Target, a PAS domain-containing protein from Cyanophyceae: MIINYLNQTISQANATGIVVVDNNRKMVSLNRKFIEMWGLPSQIVSEQDEKLALEFACSQVKNPNIFIKEIQEIYIYMELEIYDIIKLKDGRLFKRTSQPQYLKEKIVGRIWTFREINQWSIEPELDFIKNKMFLFPSLG

Starting design, a 94-residue minibinder: GKMSREDRRELKRLIRELRRLVKAFVRDAQRRGEFSPEQEREVRAALEEVYDFLEEKLPPDDLKLVDIRIQIRLVLQFDDAADFRAQLLVSIAN

The site has three parts. A target helix carrying E70 and E73, followed by a loop with Y77 and L80, faces binder helix 3. A target strand running from I82 to K87 faces binder helix 4. A largely hydrophobic target stretch from I122 to L139 meets binder helices 1, 3 and 4.

All structures and outcomes here are computed predictions, untested by experiment. Every substitution is in the binder, and each mutant is compared with the current lead, initially the starting design.

## Mutant 1

Q: What does L to I at position 74, in helix 3, do?

A: Predicted affinity is lower, so L74 stays. The leucine lies against target E70 and D84, between the helix and the strand, while the mutant cannot be placed reliably. Isoleucine branches closer to the backbone, which may fit this space less well.

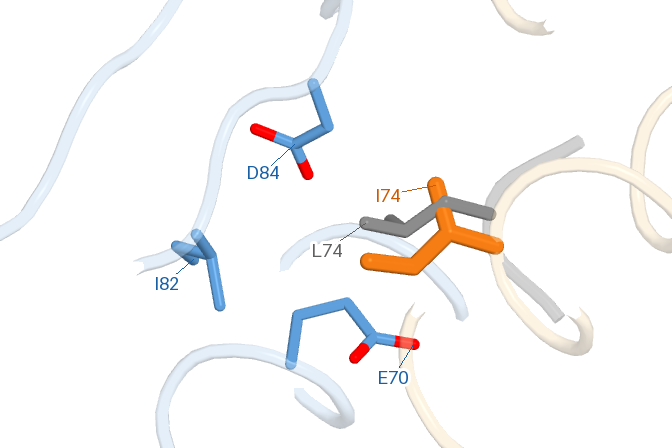
L to I at position 74, with the old side chain gray, the new one orange, and target E70, I82 and D84 blue. Only one of the repeated predictions is pictured each time, with dashes for its possible hydrogen bonds; only those that persist from model to model count as bonds in the text.

## Mutant 2

Q: How does L to N at position 74 fare?

A: It ranks about the same and is not adopted. Asparagine replaces leucine's contacts with a hydrogen bond to target E70, and binder L65 loses touch with target L139. The polar bond may offset the lost packing, suggesting that position 74 need not be hydrophobic.

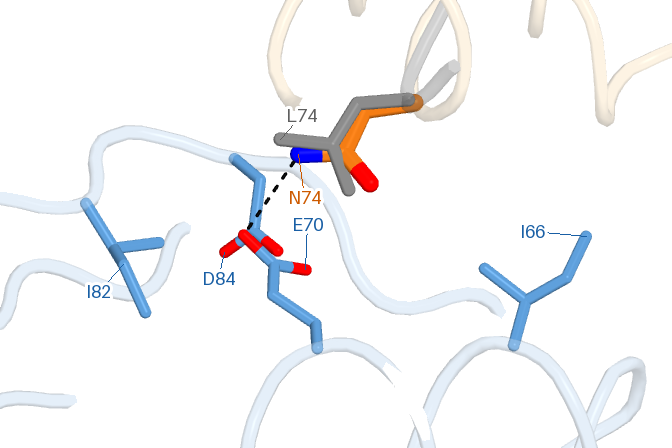
L to N at position 74, beside target I66, E70, I82 and D84.

## Mutant 3

Q: What follows from Q to I at position 87, in helix 4?

A: This is predicted to weaken binding greatly, and Q87 stays. Glutamine rests against target D84 and hydrogen-bonds to the backbone of target Y83 and I85. An isoleucine side chain cannot make such bonds, which may be why no dependable binding arrangement emerges.

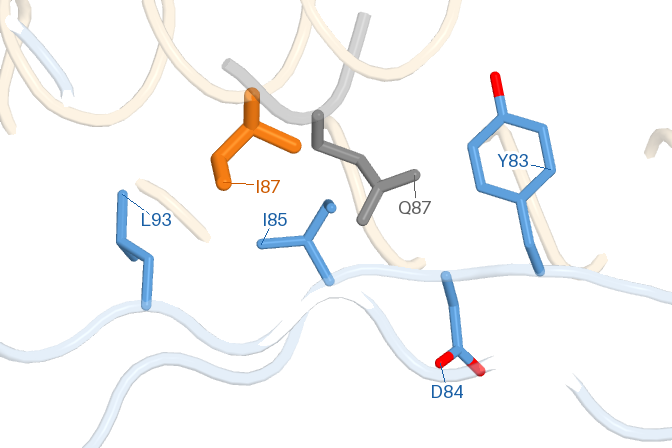
Q to I at position 87, near target Y83, D84, I85 and L93.

## Mutant 4

Q: What about Q to N at position 87?

A: The mutant ranks far lower and is set aside. Its placement on the target is uncertain. Asparagine keeps the amide but is one carbon shorter, so bonding to the target strand probably depends on reach as well as chemistry.

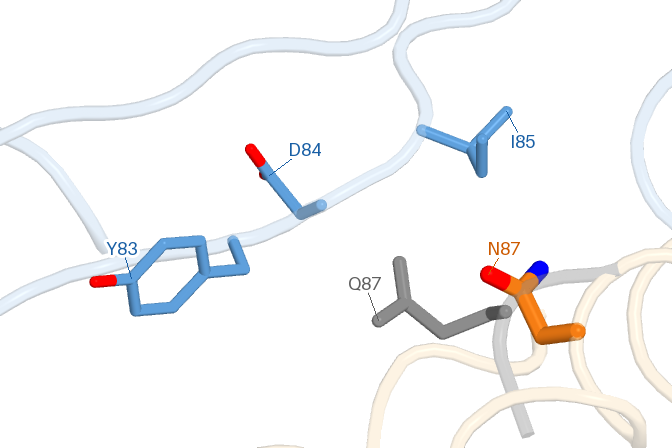
Q to N at position 87, overlaid on the current lead's pose beside target Y83, D84 and I85.

## Mutant 5

Q: How does Q to M at position 71, in helix 3, compare?

A: It is expected to hurt badly, so Q71 remains. Glutamine touches target F136, and methionine would ordinarily suit an aromatic neighbour, yet this complex cannot be modelled with confidence. The amide may matter, but that contact alone does not explain the drop.

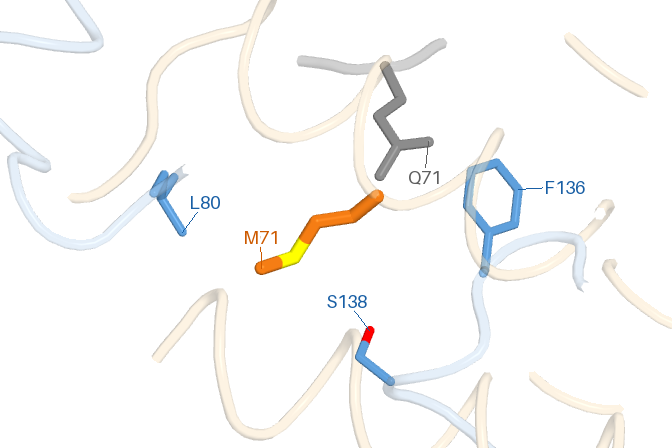
Q to M at position 71, superimposed on the current lead's pose near target L80, F136 and S138.

## Mutant 6

Q: What is the effect of V to M at position 66, in helix 3?

A: Predicted affinity is essentially unchanged, and V66 is retained. Both side chains lean on target Y77. Binder Q87 gains contact with target I85, while binder V26, K64 and L65 lose target M133, S138 and L139, respectively. A longer, flexible side chain seems to be accommodated without net benefit.

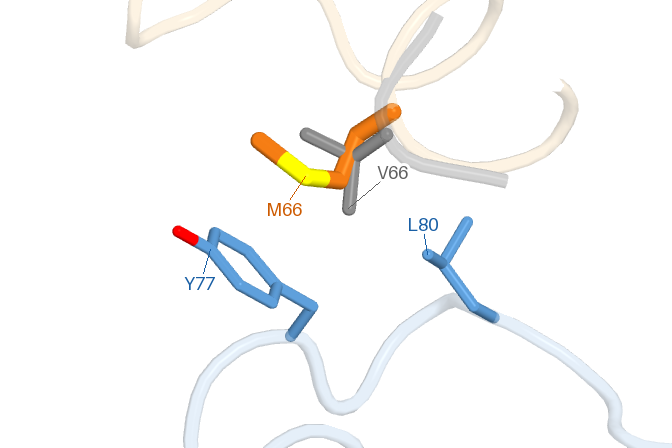
V to M at position 66, next to target Y77 and L80.

## Mutant 7

Q: Where does Q to V at position 87 rank?

A: It ranks far lower, leaving the current lead in place. No trustworthy placement is found for the mutant. Valine is short and nonpolar, so it presumably cannot replace glutamine's hydrogen bonds to the target strand, and it is also less favorable in a helix.

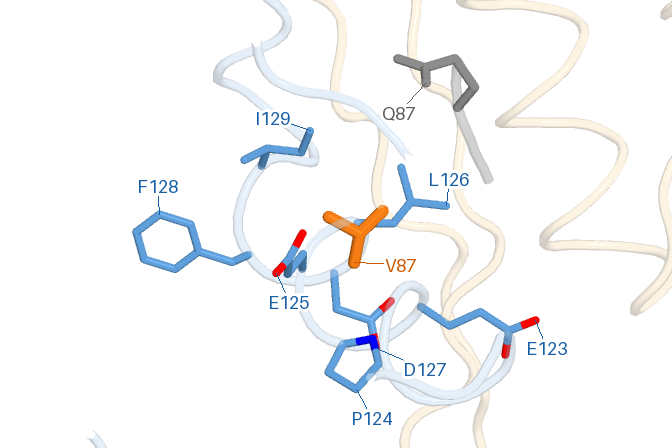
Q to V at position 87, overlaid on the current lead's pose, with target E123 through I129 drawn.

## Mutant 8

Q: What happens with I to L at position 68, in helix 3?

A: The substitution is expected to help, and this mutant becomes the current lead. Isoleucine sits against target F136 and L139, whereas leucine only grazes target F136 and P137. Helix 1 also changes its contacts: binder L11 and K12 gain target L139, binder I15 loses target F136, and binder L18 and R19 lose a contact and a backbone hydrogen bond, respectively, with target L135. The benefit may come from this reseating of the target loop, or from leucine's greater preference for helices.

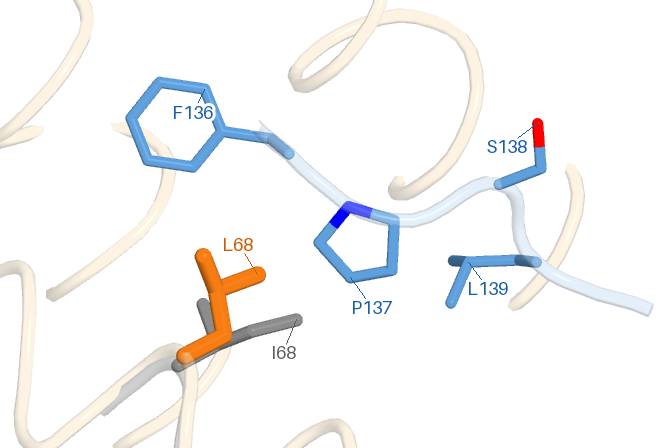
I to L at position 68, alongside target F136, P137, S138 and L139.

## Mutant 9

Q: What does S to Q at position 91, in helix 4, do?

A: Predicted affinity is higher, and Q91 joins L68 in the current lead. Serine has no consistent partner on the target, but glutamine hydrogen-bonds to the backbone of target Y83, which binder Q87 now releases. Binder Q77, F78 and Q87 gain contacts with target N63, K87 and I85, respectively. The longer side chain plausibly spreads the attachment to the strand over another helical turn.

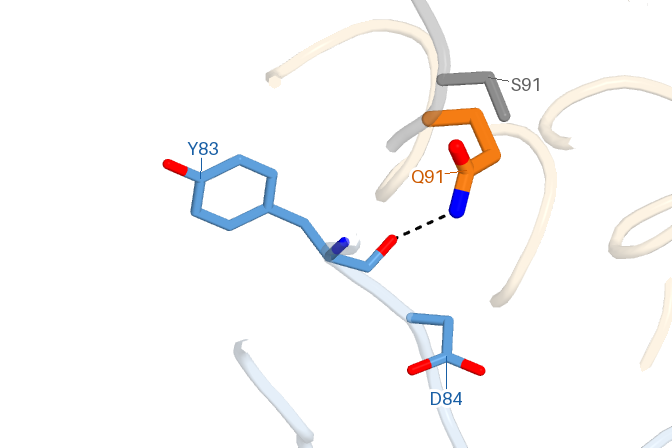
S to Q at position 91, with target Y83 and D84.

## Mutant 10

Q: How does K to A at position 64, in helix 3, fare?

A: Binding is predicted to weaken sharply, so K64 stays. Lysine only brushes target P137, and alanine has no lasting contact. Binder F78 and Q87 lose their packing against target K87 and I85, while binder Q77 switches to a hydrogen bond with target N63. These shifts do not clearly explain so large a loss; removing the charge may act indirectly.

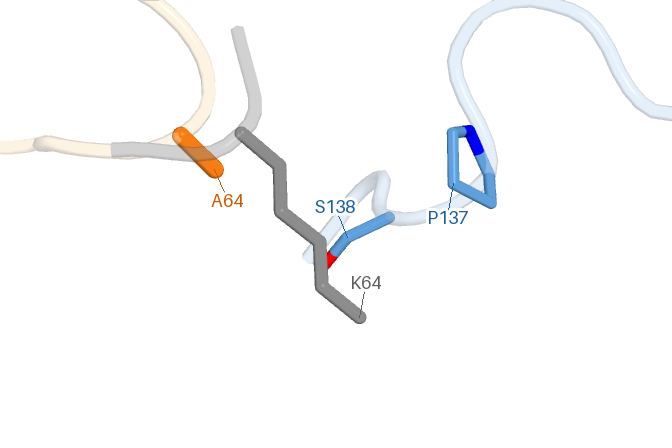
K to A at position 64, near target P137 and S138.

## Mutant 11

Q: With binder L68 and Q91 present, what does Q to I at position 87 do?

A: It again ranks far lower and is dropped. In the current lead, Q87 touches target D84 and I85 and bonds to the latter's backbone; with isoleucine, the binder's placement becomes unreliable. Binder Q91 apparently cannot stand in for it.

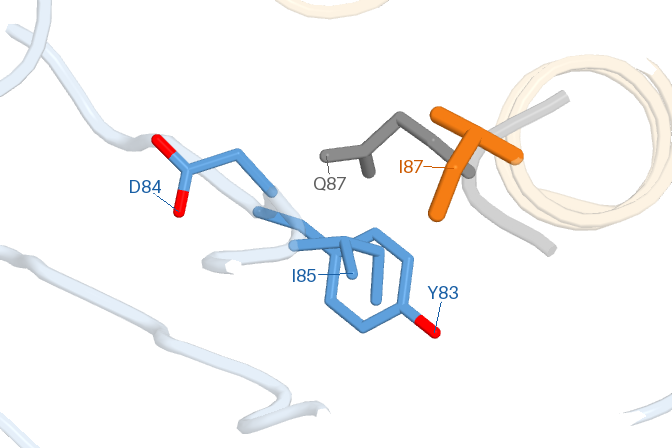
Q to I at position 87, beside target Y83, D84 and I85.

## Mutant 12

Q: What comes of I to Y at position 92, in helix 4?

A: Predicted affinity is much lower, and I92 is kept. Isoleucine nestles against target I129 and M133, while tyrosine leaves I129 and meets target M133, F134 and L135. Farther off, binder L63 and V66 lose target E79 and L80. Despite some new contacts, the bulky ring may disturb the wider fit.

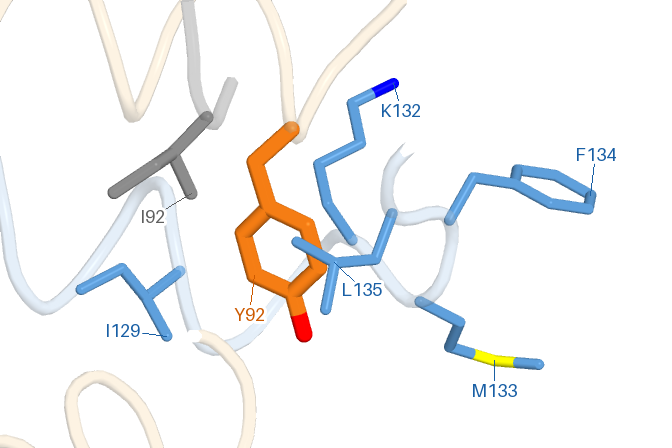
I to Y at position 92, among target I129, M133, F134 and L135.

## Mutant 13

Q: How does F to I at position 78, in the loop between helices 3 and 4, compare?

A: It is expected to hurt greatly, so F78 remains. Phenylalanine lies against target K87, whereas the mutant's binding geometry is uncertain. A flat ring can cover lysine's hydrocarbon chain in a way that the smaller, branched isoleucine may not.

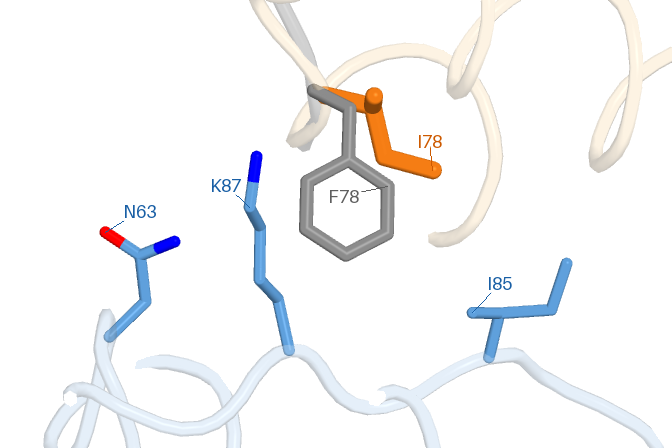
F to I at position 78, near target N63, I85 and K87.

## Mutant 14

Q: What is the effect of I to F at position 70, in helix 3?

A: The mutant ranks far lower and is not carried forward. Isoleucine touches target E73, and phenylalanine adds target E70 and I82. Among other shifts, however, binder R73 loses its salt bridge to target E70. The ring may crowd this charged patch, costing more than its extra contacts provide.

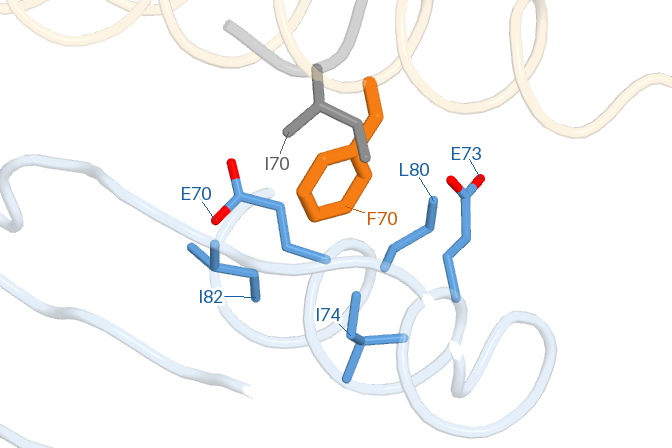
I to F at position 70, with target E70, E73, L80 and I82.

## Mutant 15

Q: What about I to W at position 92?

A: This is predicted to weaken binding markedly, and I92 stays. Tryptophan exchanges target I129 and M133 for L135 and F136, while binder R73, Q77 and F78 lose contacts with target I66, N63 and K87. Like tyrosine, it gives up target I129, suggesting that large aromatics do not fit where isoleucine sits.

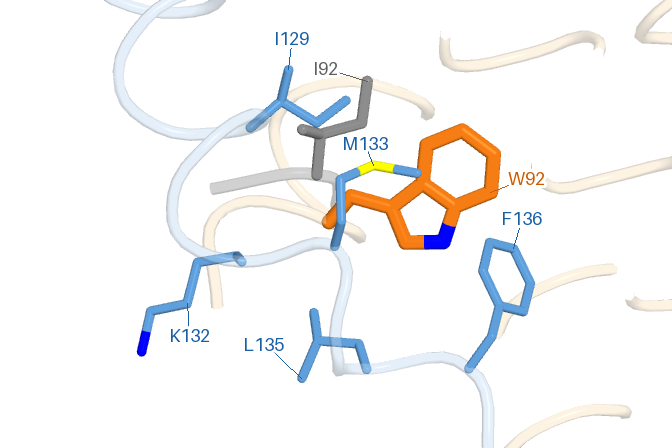
I to W at position 92, among target I129, M133, L135 and F136.

## Mutant 16

Q: Where does V to I at position 66 rank?

A: It ranks lower, so V66 is retained. Valine touches target Y77 and L80 in the current lead, but isoleucine keeps only Y77. Binder Q87 and V90 also lose packing against target I85 and D84. Since methionine is tolerated in the starting design, the difficulty may be rigid, branched bulk more than size alone.

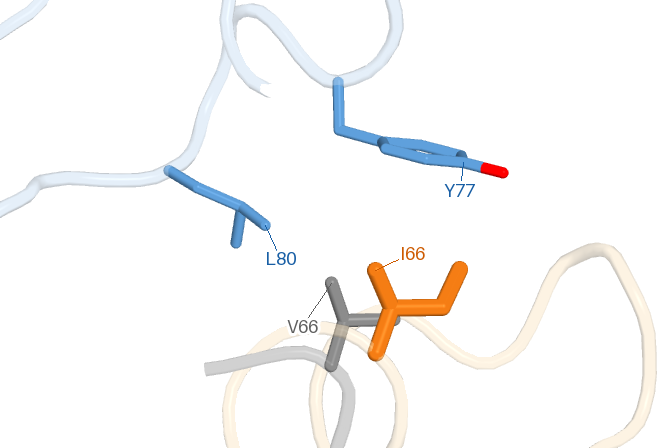
V to I at position 66, beside target Y77 and L80.

## Mutant 17

Q: What happens with D to Q at position 67, in helix 3?

A: It is predicted to strengthen binding, and Q67 enters the current lead. Aspartate rests against target L80, whereas glutamine hydrogen-bonds to the backbone of target E81; binder V66 loses target L80. Glutamine's reach and ability to donate a hydrogen bond probably help, as may removing a negative charge near target E79 and E81.

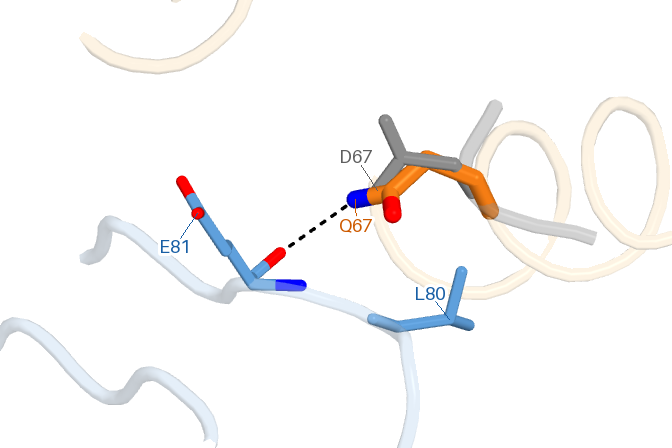
D to Q at position 67, next to target L80 and E81.

## Mutant 18

Q: How does K to L at position 23, in helix 1, fare?

A: Predicted affinity holds about level, and K23 stays. Either residue contacts target M133, and no other contacts change. Lysine's hydrocarbon chain likely offers methionine much the same surface as leucine does.

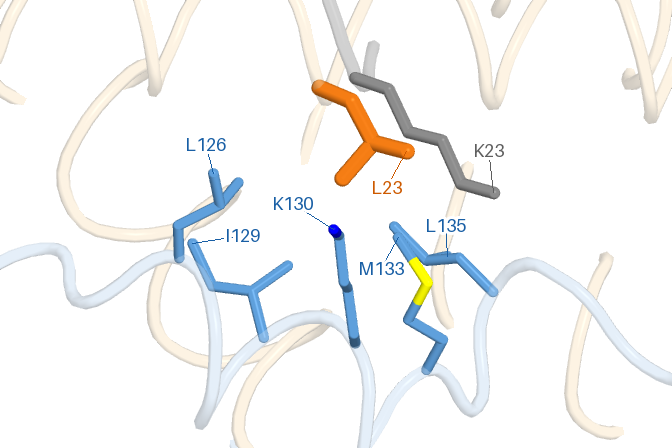
K to L at position 23, near target L126, K130, M133 and L135.

## Mutant 19

Q: What does V to A at position 66 do?

A: It is expected to make little difference, so the current lead stands. Alanine still reaches target Y77, and binder L63 picks up target L80. A small side chain appears sufficient here.

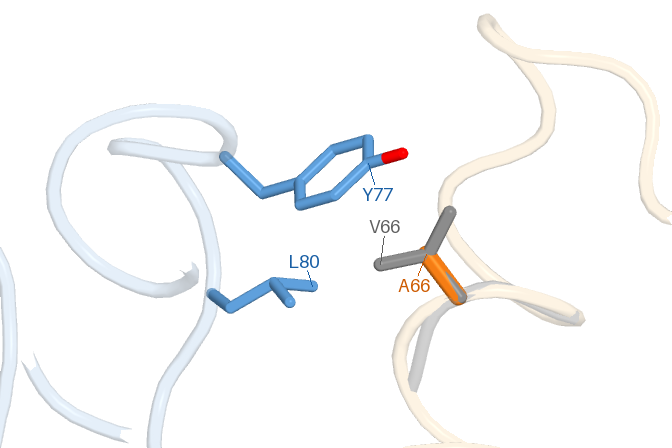
V to A at position 66, with target Y77 and L80.

## The overall best design

The sequence of the final lead, mutant 17: GKMSREDRRELKRLIRELRRLVKAFVRDAQRRGEFSPEQEREVRAALEEVYDFLEEKLPPDDLKLVQLRIQIRLVLQFDDAADFRAQLLVQIAN

It carries I to L at position 68, S to Q at position 91 and D to Q at position 67, and its predicted affinity is far higher than the starting design's. The interface is modelled with confidence.

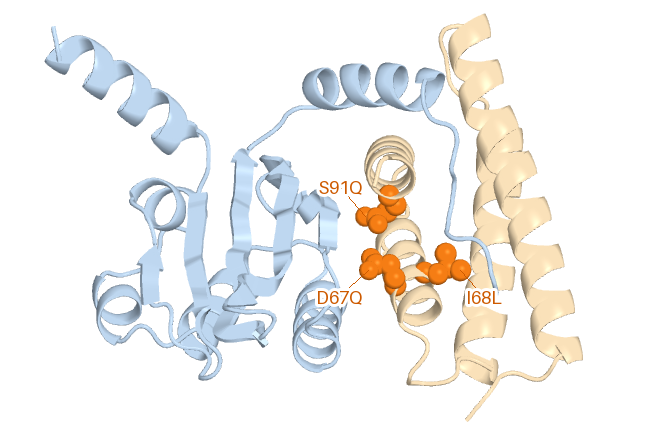
The whole final complex, with the target pale blue, the binder pale orange and the side chains that differ from the start as orange spheres.

## What this target wants

The predictions favor long, neutral side chains that hydrogen-bond to the target backbone along and just before its strand. Binder Q67, Q91 and Q87 reach target E81, Y83 and I85, respectively. At position 87, both a shorter amide and branched hydrophobic residues rank far lower.

Around those bonds, they favor hydrophobic residues of suitable shape: binder L68 and I92 against target F136, binder I70 against target E73 and I82, and the ring of binder F78 against target K87. The modelled salt bridges join binder R69 and R73 to the acidic target helix, and binder D83 to target K87, though no mutant tests these residues directly. Binder K64 and Q71 also appear worth keeping, for reasons their contacts leave unclear.

Some binder positions look more permissive: 23 accepts leucine, 74 accepts asparagine, and 66 accepts alanine or methionine. The predictions argue against isoleucine at 66, 74 or 78 and against large aromatics at 70 or 92, even where the bigger side chain reaches new parts of the target.